# A minibinder for an XRE family regulator from Algoriphagus

The target was an XRE family transcriptional regulator with a cupin sensor from Algoriphagus, possibly only part of the full protein.

Target sequence: MEHEVIVQISEKIKRIRKEKNLTLQDVADRAGVTKGLISQIENGRTIPSLLVLIQIIKAIEIDLDEFFNELSLNGKEAPIVVQIRADYERFEKEPASGYEYFRIFTKKVKESTIDIVLLEIQPGSERDFVQTDAFEYKYIISGEVVYHFRDQMIKLEAGDSMLFDGRLEHNPVNSGETTCQMLVVYFFE

Starting binder, 67 residues: MEELIKRFFEVMASKDEEKWDKFEKELKEMLKEIEGDESAKREKKIIEVLLELMRVYREQYEKEKKQ

The site was a largely hydrophobic, helical surface formed by target V5, I6, I9, L50, L51, L53, I54, L64 and F68, bordered by loop residues including H3, I47 to S49, L71 and L73. The binder met it with helices 1 and 3. All structures and binding effects were computed rather than measured. At each step, a script made one or more replacements in the best design so far, called the reference.

## Helix 1 beside target L50

Step 1 introduced A13L, which was predicted to stabilize the complex. Binder A13, in helix 1, had only grazed target L50, whereas leucine packed against both target L50 and L51. The longer side chain probably buried more of this nonpolar patch, although binder I46 lost its contact with target F68. This variant became the reference.

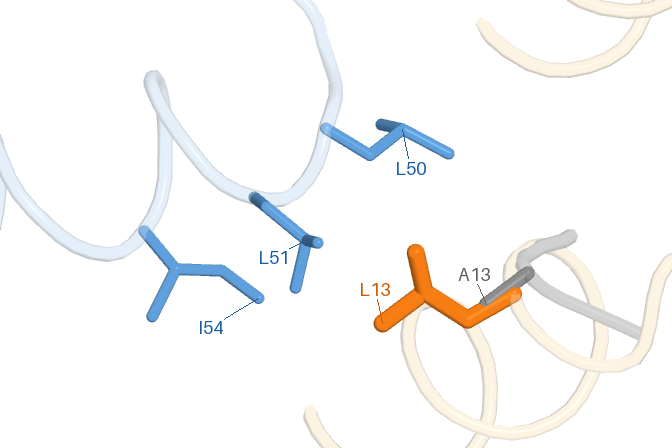
A13L beside target L50, L51 and I54, with the old side chain in gray, the new one in orange and target residues in blue. In every panel, a dashed line is a polar contact in that particular model; the text counts only contacts that most of the models share.

## The C-terminal half of helix 3

With Q60M in step 2, predicted affinity was essentially unchanged. Binder Q60 had brushed target I47, and methionine settled against it more fully. The two nonpolar side chains were chemically compatible, but the contact brought no clear gain, and the reference was kept.

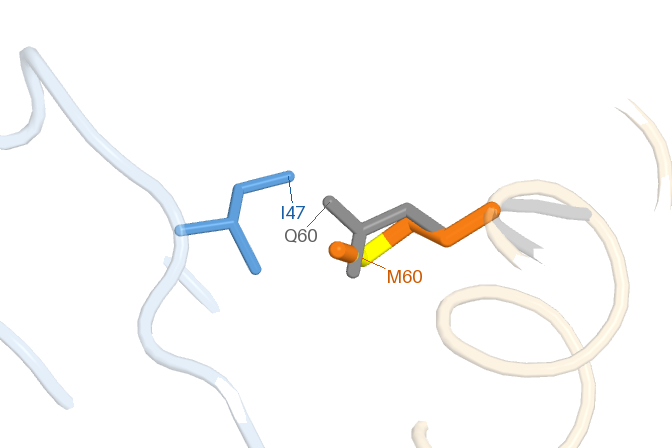
Q60M near target I47.

Step 3 combined E52D, R55F and Y57H, and the modelled interface deteriorated sharply. The shorter binder D52 retained target V5 but lost L73, while F55 gave up the arginine's marginal contact with target H3. Binder H57 preserved the hydrogen bond to the backbone of target P48 and the contact with L50, but no longer packed on I47, P48 or S49. Tyrosine's larger ring may have mattered, though the three effects could not be separated.

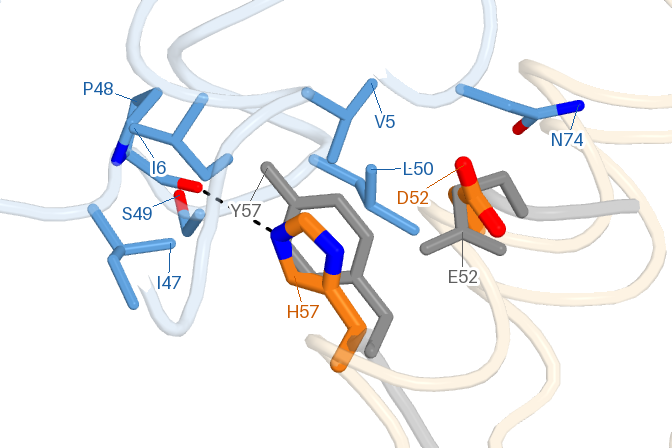
Y57H and E52D with target V5, I6, I47 to L50 and N74.

Predicted binding was weaker with Q60W in step 4. Like glutamine, tryptophan made only glancing contact with target I47. Its rigid ring may have fitted this edge less well than a flexible chain, but the contacts did not explain the loss.

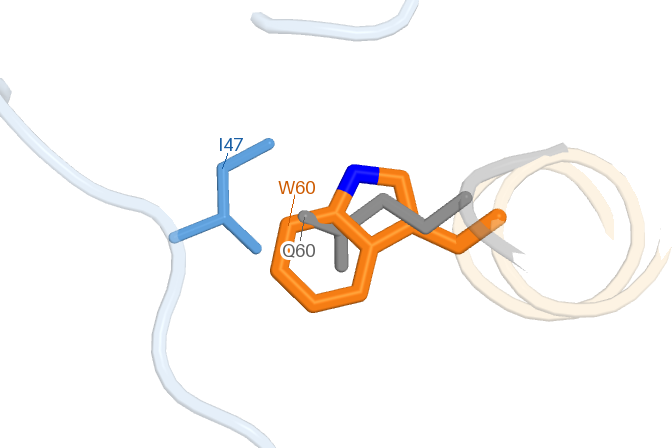
Q60W near target I47.

In step 5, E52R was predicted to destabilize the complex. Binder E52 had lain against target V5 and L73. Arginine kept V5 and formed a salt bridge with target E4, but both it and binder V49 lost touch with target L73. An exposed salt bridge often adds little because water already solvates both charges, and this one was not enough to displace the reference.

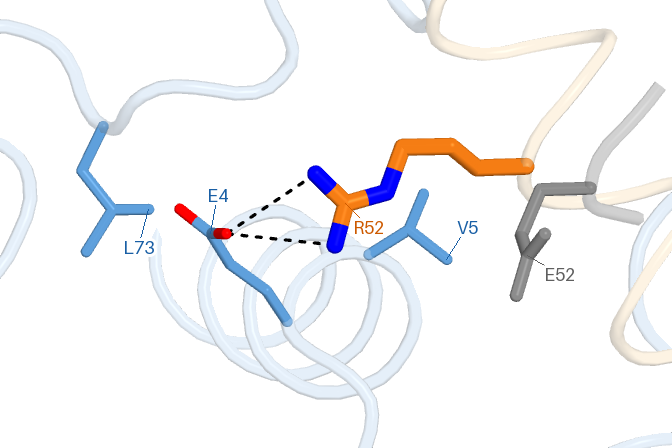
E52R with target E4, V5 and L73.

## The central hydrophobic surface and its margins

Step 6 brought together F9R, L53K and Q60A, and predicted affinity fell steeply. The variant could not be placed on the target with confidence, so its new contacts were unknown. In the reference, binder F9 covered target L50, L53, I54 and F68, and binder L53 covered target V5, I9 and F68. Burying charges at these positions would be costly, a likelier cause than trimming the peripheral binder Q60, though none was isolated.

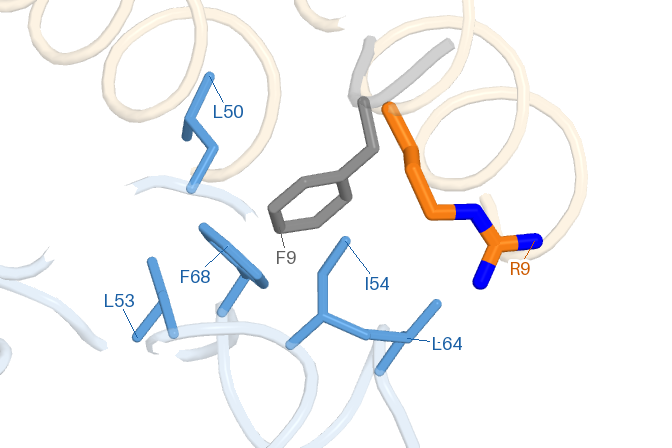
F9R, laid onto the earlier design's pose, with target L50, L53, I54, L64 and F68.

The replacements I5Q, F8K and R42E in step 7 made predicted binding much weaker, again with no reliable arrangement of the complex. Binder I5 had packed on target L64 and F68, and binder F8 on target L50; both became polar. Binder R42 had formed a salt bridge with target D65 and a hydrogen bond with N69, so glutamate would have turned an attraction into a repulsion. Any of these changes could have contributed.

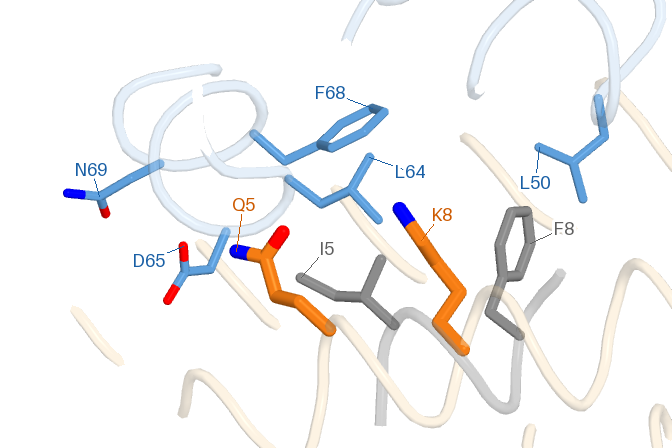
I5Q and F8K with target L50, L64, D65, F68 and N69.

A40K, in step 8, left the modelled interface about as good as before. Neither alanine nor lysine at this binder loop position made persistent contact with the target, which probably explained why the added charge was tolerated. It was not carried forward.

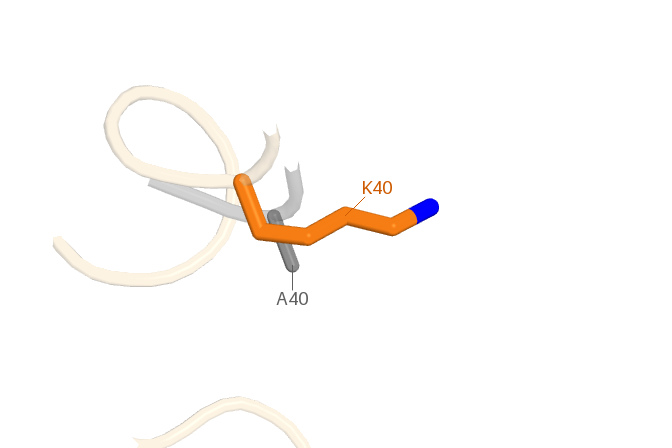
A40K, with no target residue close enough to be drawn.

In step 9, L13Y, E52D and Y57F were together predicted to destabilize the complex severely. No dependable binding geometry emerged. Tyrosine was bulkier than binder L13, which had fitted against target L50 and L51, and aspartate shortened the side chain that had reached target V5 and L73. Phenylalanine lacked the hydroxyl with which binder Y57 could hydrogen-bond to the backbone of target P48. Their individual costs remained unknown.

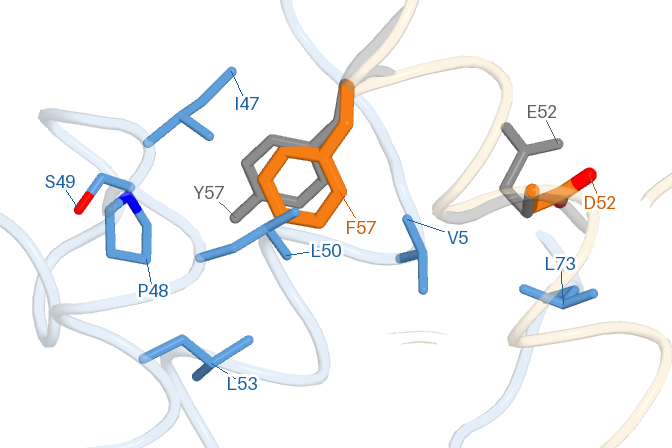
Y57F and E52D, laid onto the earlier design's pose, with target V5, I47 to L50, L53 and L73.

Step 10 made the single replacement V49W, and predicted affinity decreased greatly. Binder V49, in helix 3, had nestled among target F68, L71 and L73. Tryptophan kept L71 but otherwise lay against target V5 and Q8, and the neighbouring binder L50 also lost target F68. The ring was probably too large for the valine's niche, so added hydrophobic bulk came at the expense of fit.

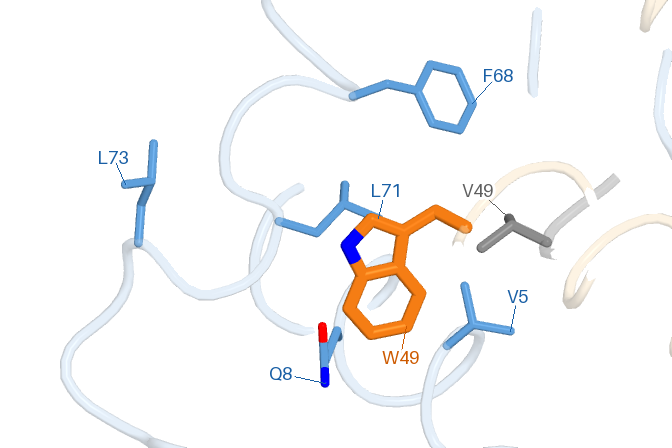
V49W with target V5, Q8, F68, L71 and L73.

The modelled interface deteriorated markedly in step 11, which combined F9I, M12I and L13F in helix 1. Binder I9 held target L50 and I54 but lost L53 and F68. Binder I12 still touched target L50, while F13 retained only L51. Elsewhere, binder L50 lost target F68 and binder Y57 lost target I47. A salt bridge from binder K45 to target E89 and a hydrogen bond from binder E59 to target H3 did not compensate. All three replacements were nonpolar, suggesting that shape mattered as well as hydrophobicity.

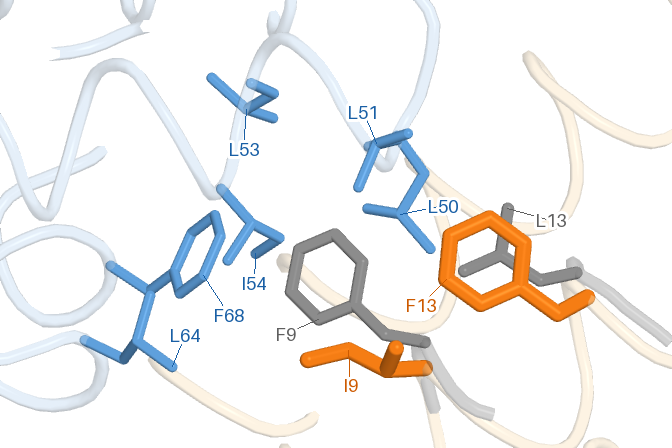
F9I and L13F with target L50, L51, L53, I54, L64 and F68.

Step 12 introduced E48Q, with no appreciable effect on predicted binding. Glutamate and glutamine at this helix 3 position both just skimmed target L73, so the charge appeared unimportant. The reference still carried only A13L.

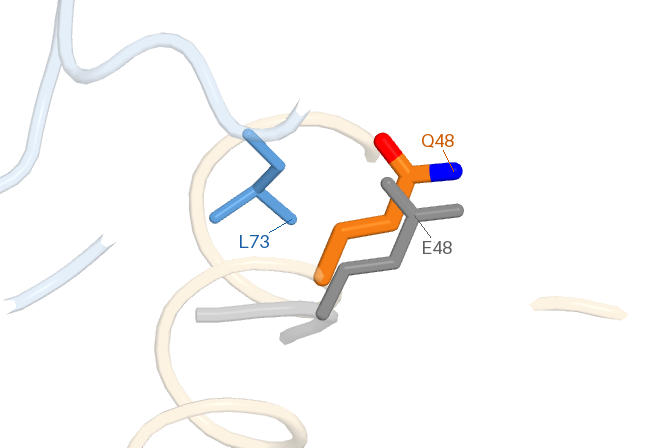
E48Q near target L73.

## Helices 1 and 3 across the site

For L13V, E52W and L53A in step 13, predicted binding was far weaker. The modelled complex was too uncertain to assign contacts. Valine shortened the binder side chain facing target L50 and L51, and tryptophan added bulk beside target V5 and L73. Alanine removed most of binder L53, which had covered target V5, I9 and F68. Lost packing and crowding were both plausible causes.

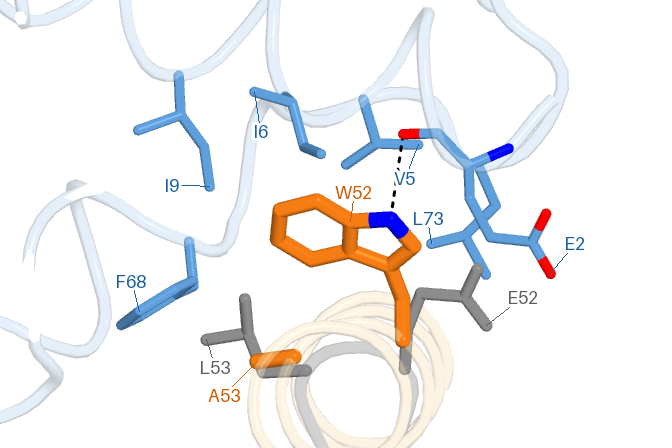
E52W and L53A with target E2, V5, I6, I9, F68 and L73.

Step 14 combined I5L, L50M and L53D, and was predicted to destabilize the complex strongly. Its position on the target was likewise unresolved. The first two replacements kept nonpolar side chains at binder positions that had touched target F68. L53D directed a carboxylate toward target V5, I9 and F68, making it the most likely culprit, although it was not tested alone.

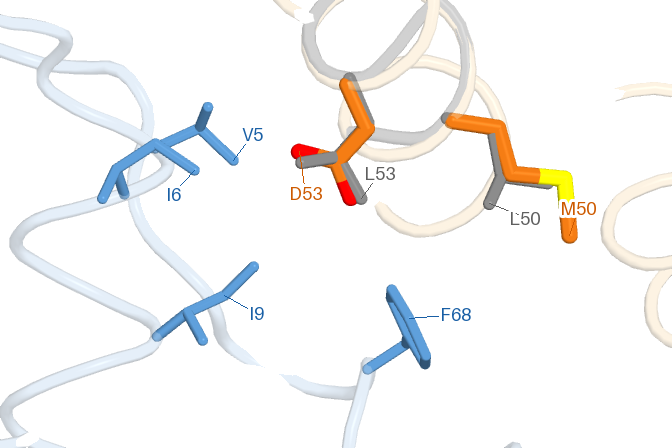
L53D and L50M, laid onto the earlier design's pose, with target V5, I6, I9 and F68.

Predicted affinity decreased in step 15 with I5P, F9V and R55D. Binder P5 kept target L64 and F68 and added D65, though proline tends to disrupt helices. Binder V9 reached only target I54, and D55 lost the arginine's slight contact with target H3. Binder V49 and E52 also parted from target L73, and binder L50 from target F68. As in step 11, a smaller residue at binder position 9 accompanied thinner packing, but it could not be assigned the whole loss.

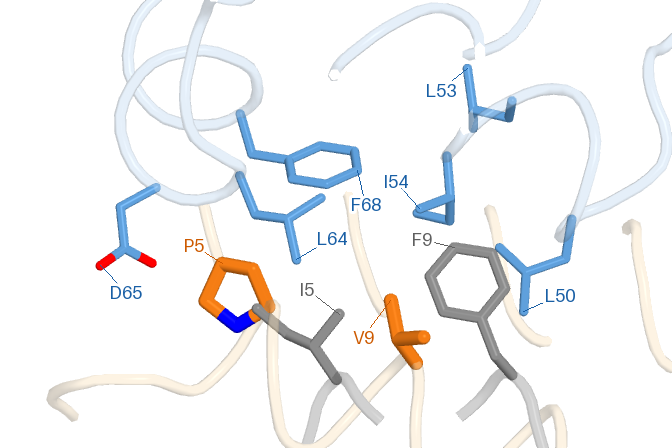
F9V and I5P with target L50, L53, I54, L64, D65 and F68.

Step 16 combined K41R, V56I and Q60M, and the modelled interface improved greatly. Binder R41, like the lysine in the reference, had no lasting target contact. Binder I56 packed on target H3 and I6 as valine had, with one more carbon, and M60 packed on target I47. Binder E2 gained hydrogen bonds to the backbone of target L64 and D65, despite approaching the like-charged D63, while binder V49 lost target L73 and binder E52 lost target V5. Since Q60M alone had been neutral, the gain probably required at least one other replacement. Fuller packing by binder I56 was plausible, but the contacts did not establish it. All three were retained.

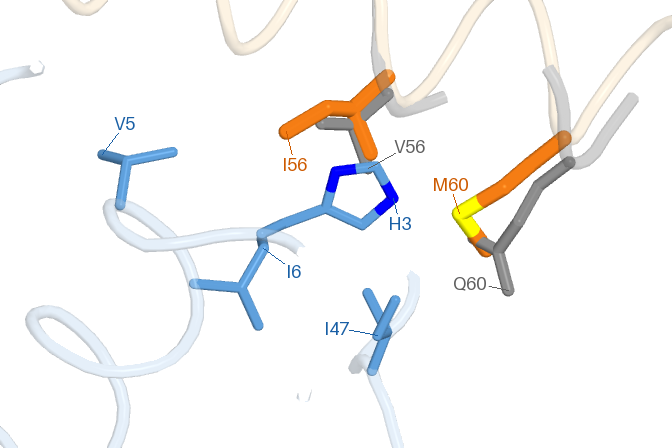
V56I and Q60M with target H3, V5, I6 and I47.

## What the target's surface favored

The best design carried A13L, K41R, V56I and Q60M. Its modelled interface was confident, and its predicted binding was far stronger than that of the starting binder.

Final sequence: MEELIKRFFEVMLSKDEEKWDKFEKELKEMLKEIEGDESARREKKIIEVLLELMRIYREMYEKEKKQ

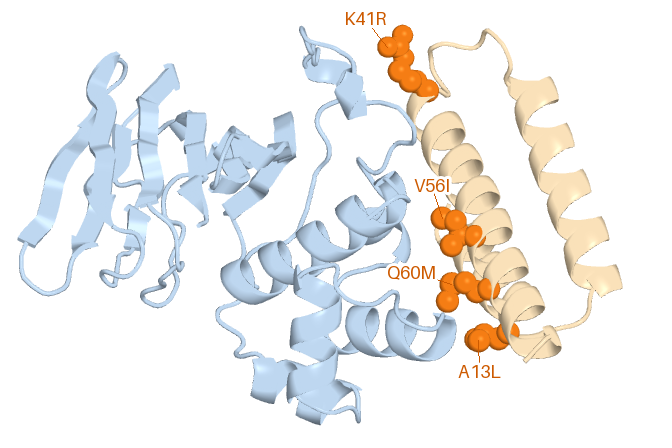
The whole final complex, with the target in pale blue, the binder in pale orange and side chains that differ from the start as orange spheres.

The predictions favored closely fitted nonpolar side chains across the center. In binder helix 1, these were I5 against target L64 and F68, F8 and M12 against target L50, and the aromatic F9 spanning target L50, L53, I54 and F68. Leucine at binder position 13, against target L50 and L51, gave the only gain traced to one replacement.

In helix 3, the predictions favored a compact V49 and aliphatic L50 and L53 around target F68, with Y57 providing both packing and a hydrogen bond to the backbone of target P48. Binder I56 and M60 were favored as a set with R41. At the polar rim, binder R42 paired with target D65 and E89, and binder E52 was preferred to arginine. Binder positions 40 and 48 tolerated the replacements tried.

The predictions argued against tryptophan at binder positions 49 and 60. Less directly, since the evidence came from combined replacements, they disfavored charged or smaller residues at binder positions 9 and 53 and aromatic residues at position 13. New peripheral salt bridges did not rescue variants that lost nonpolar packing.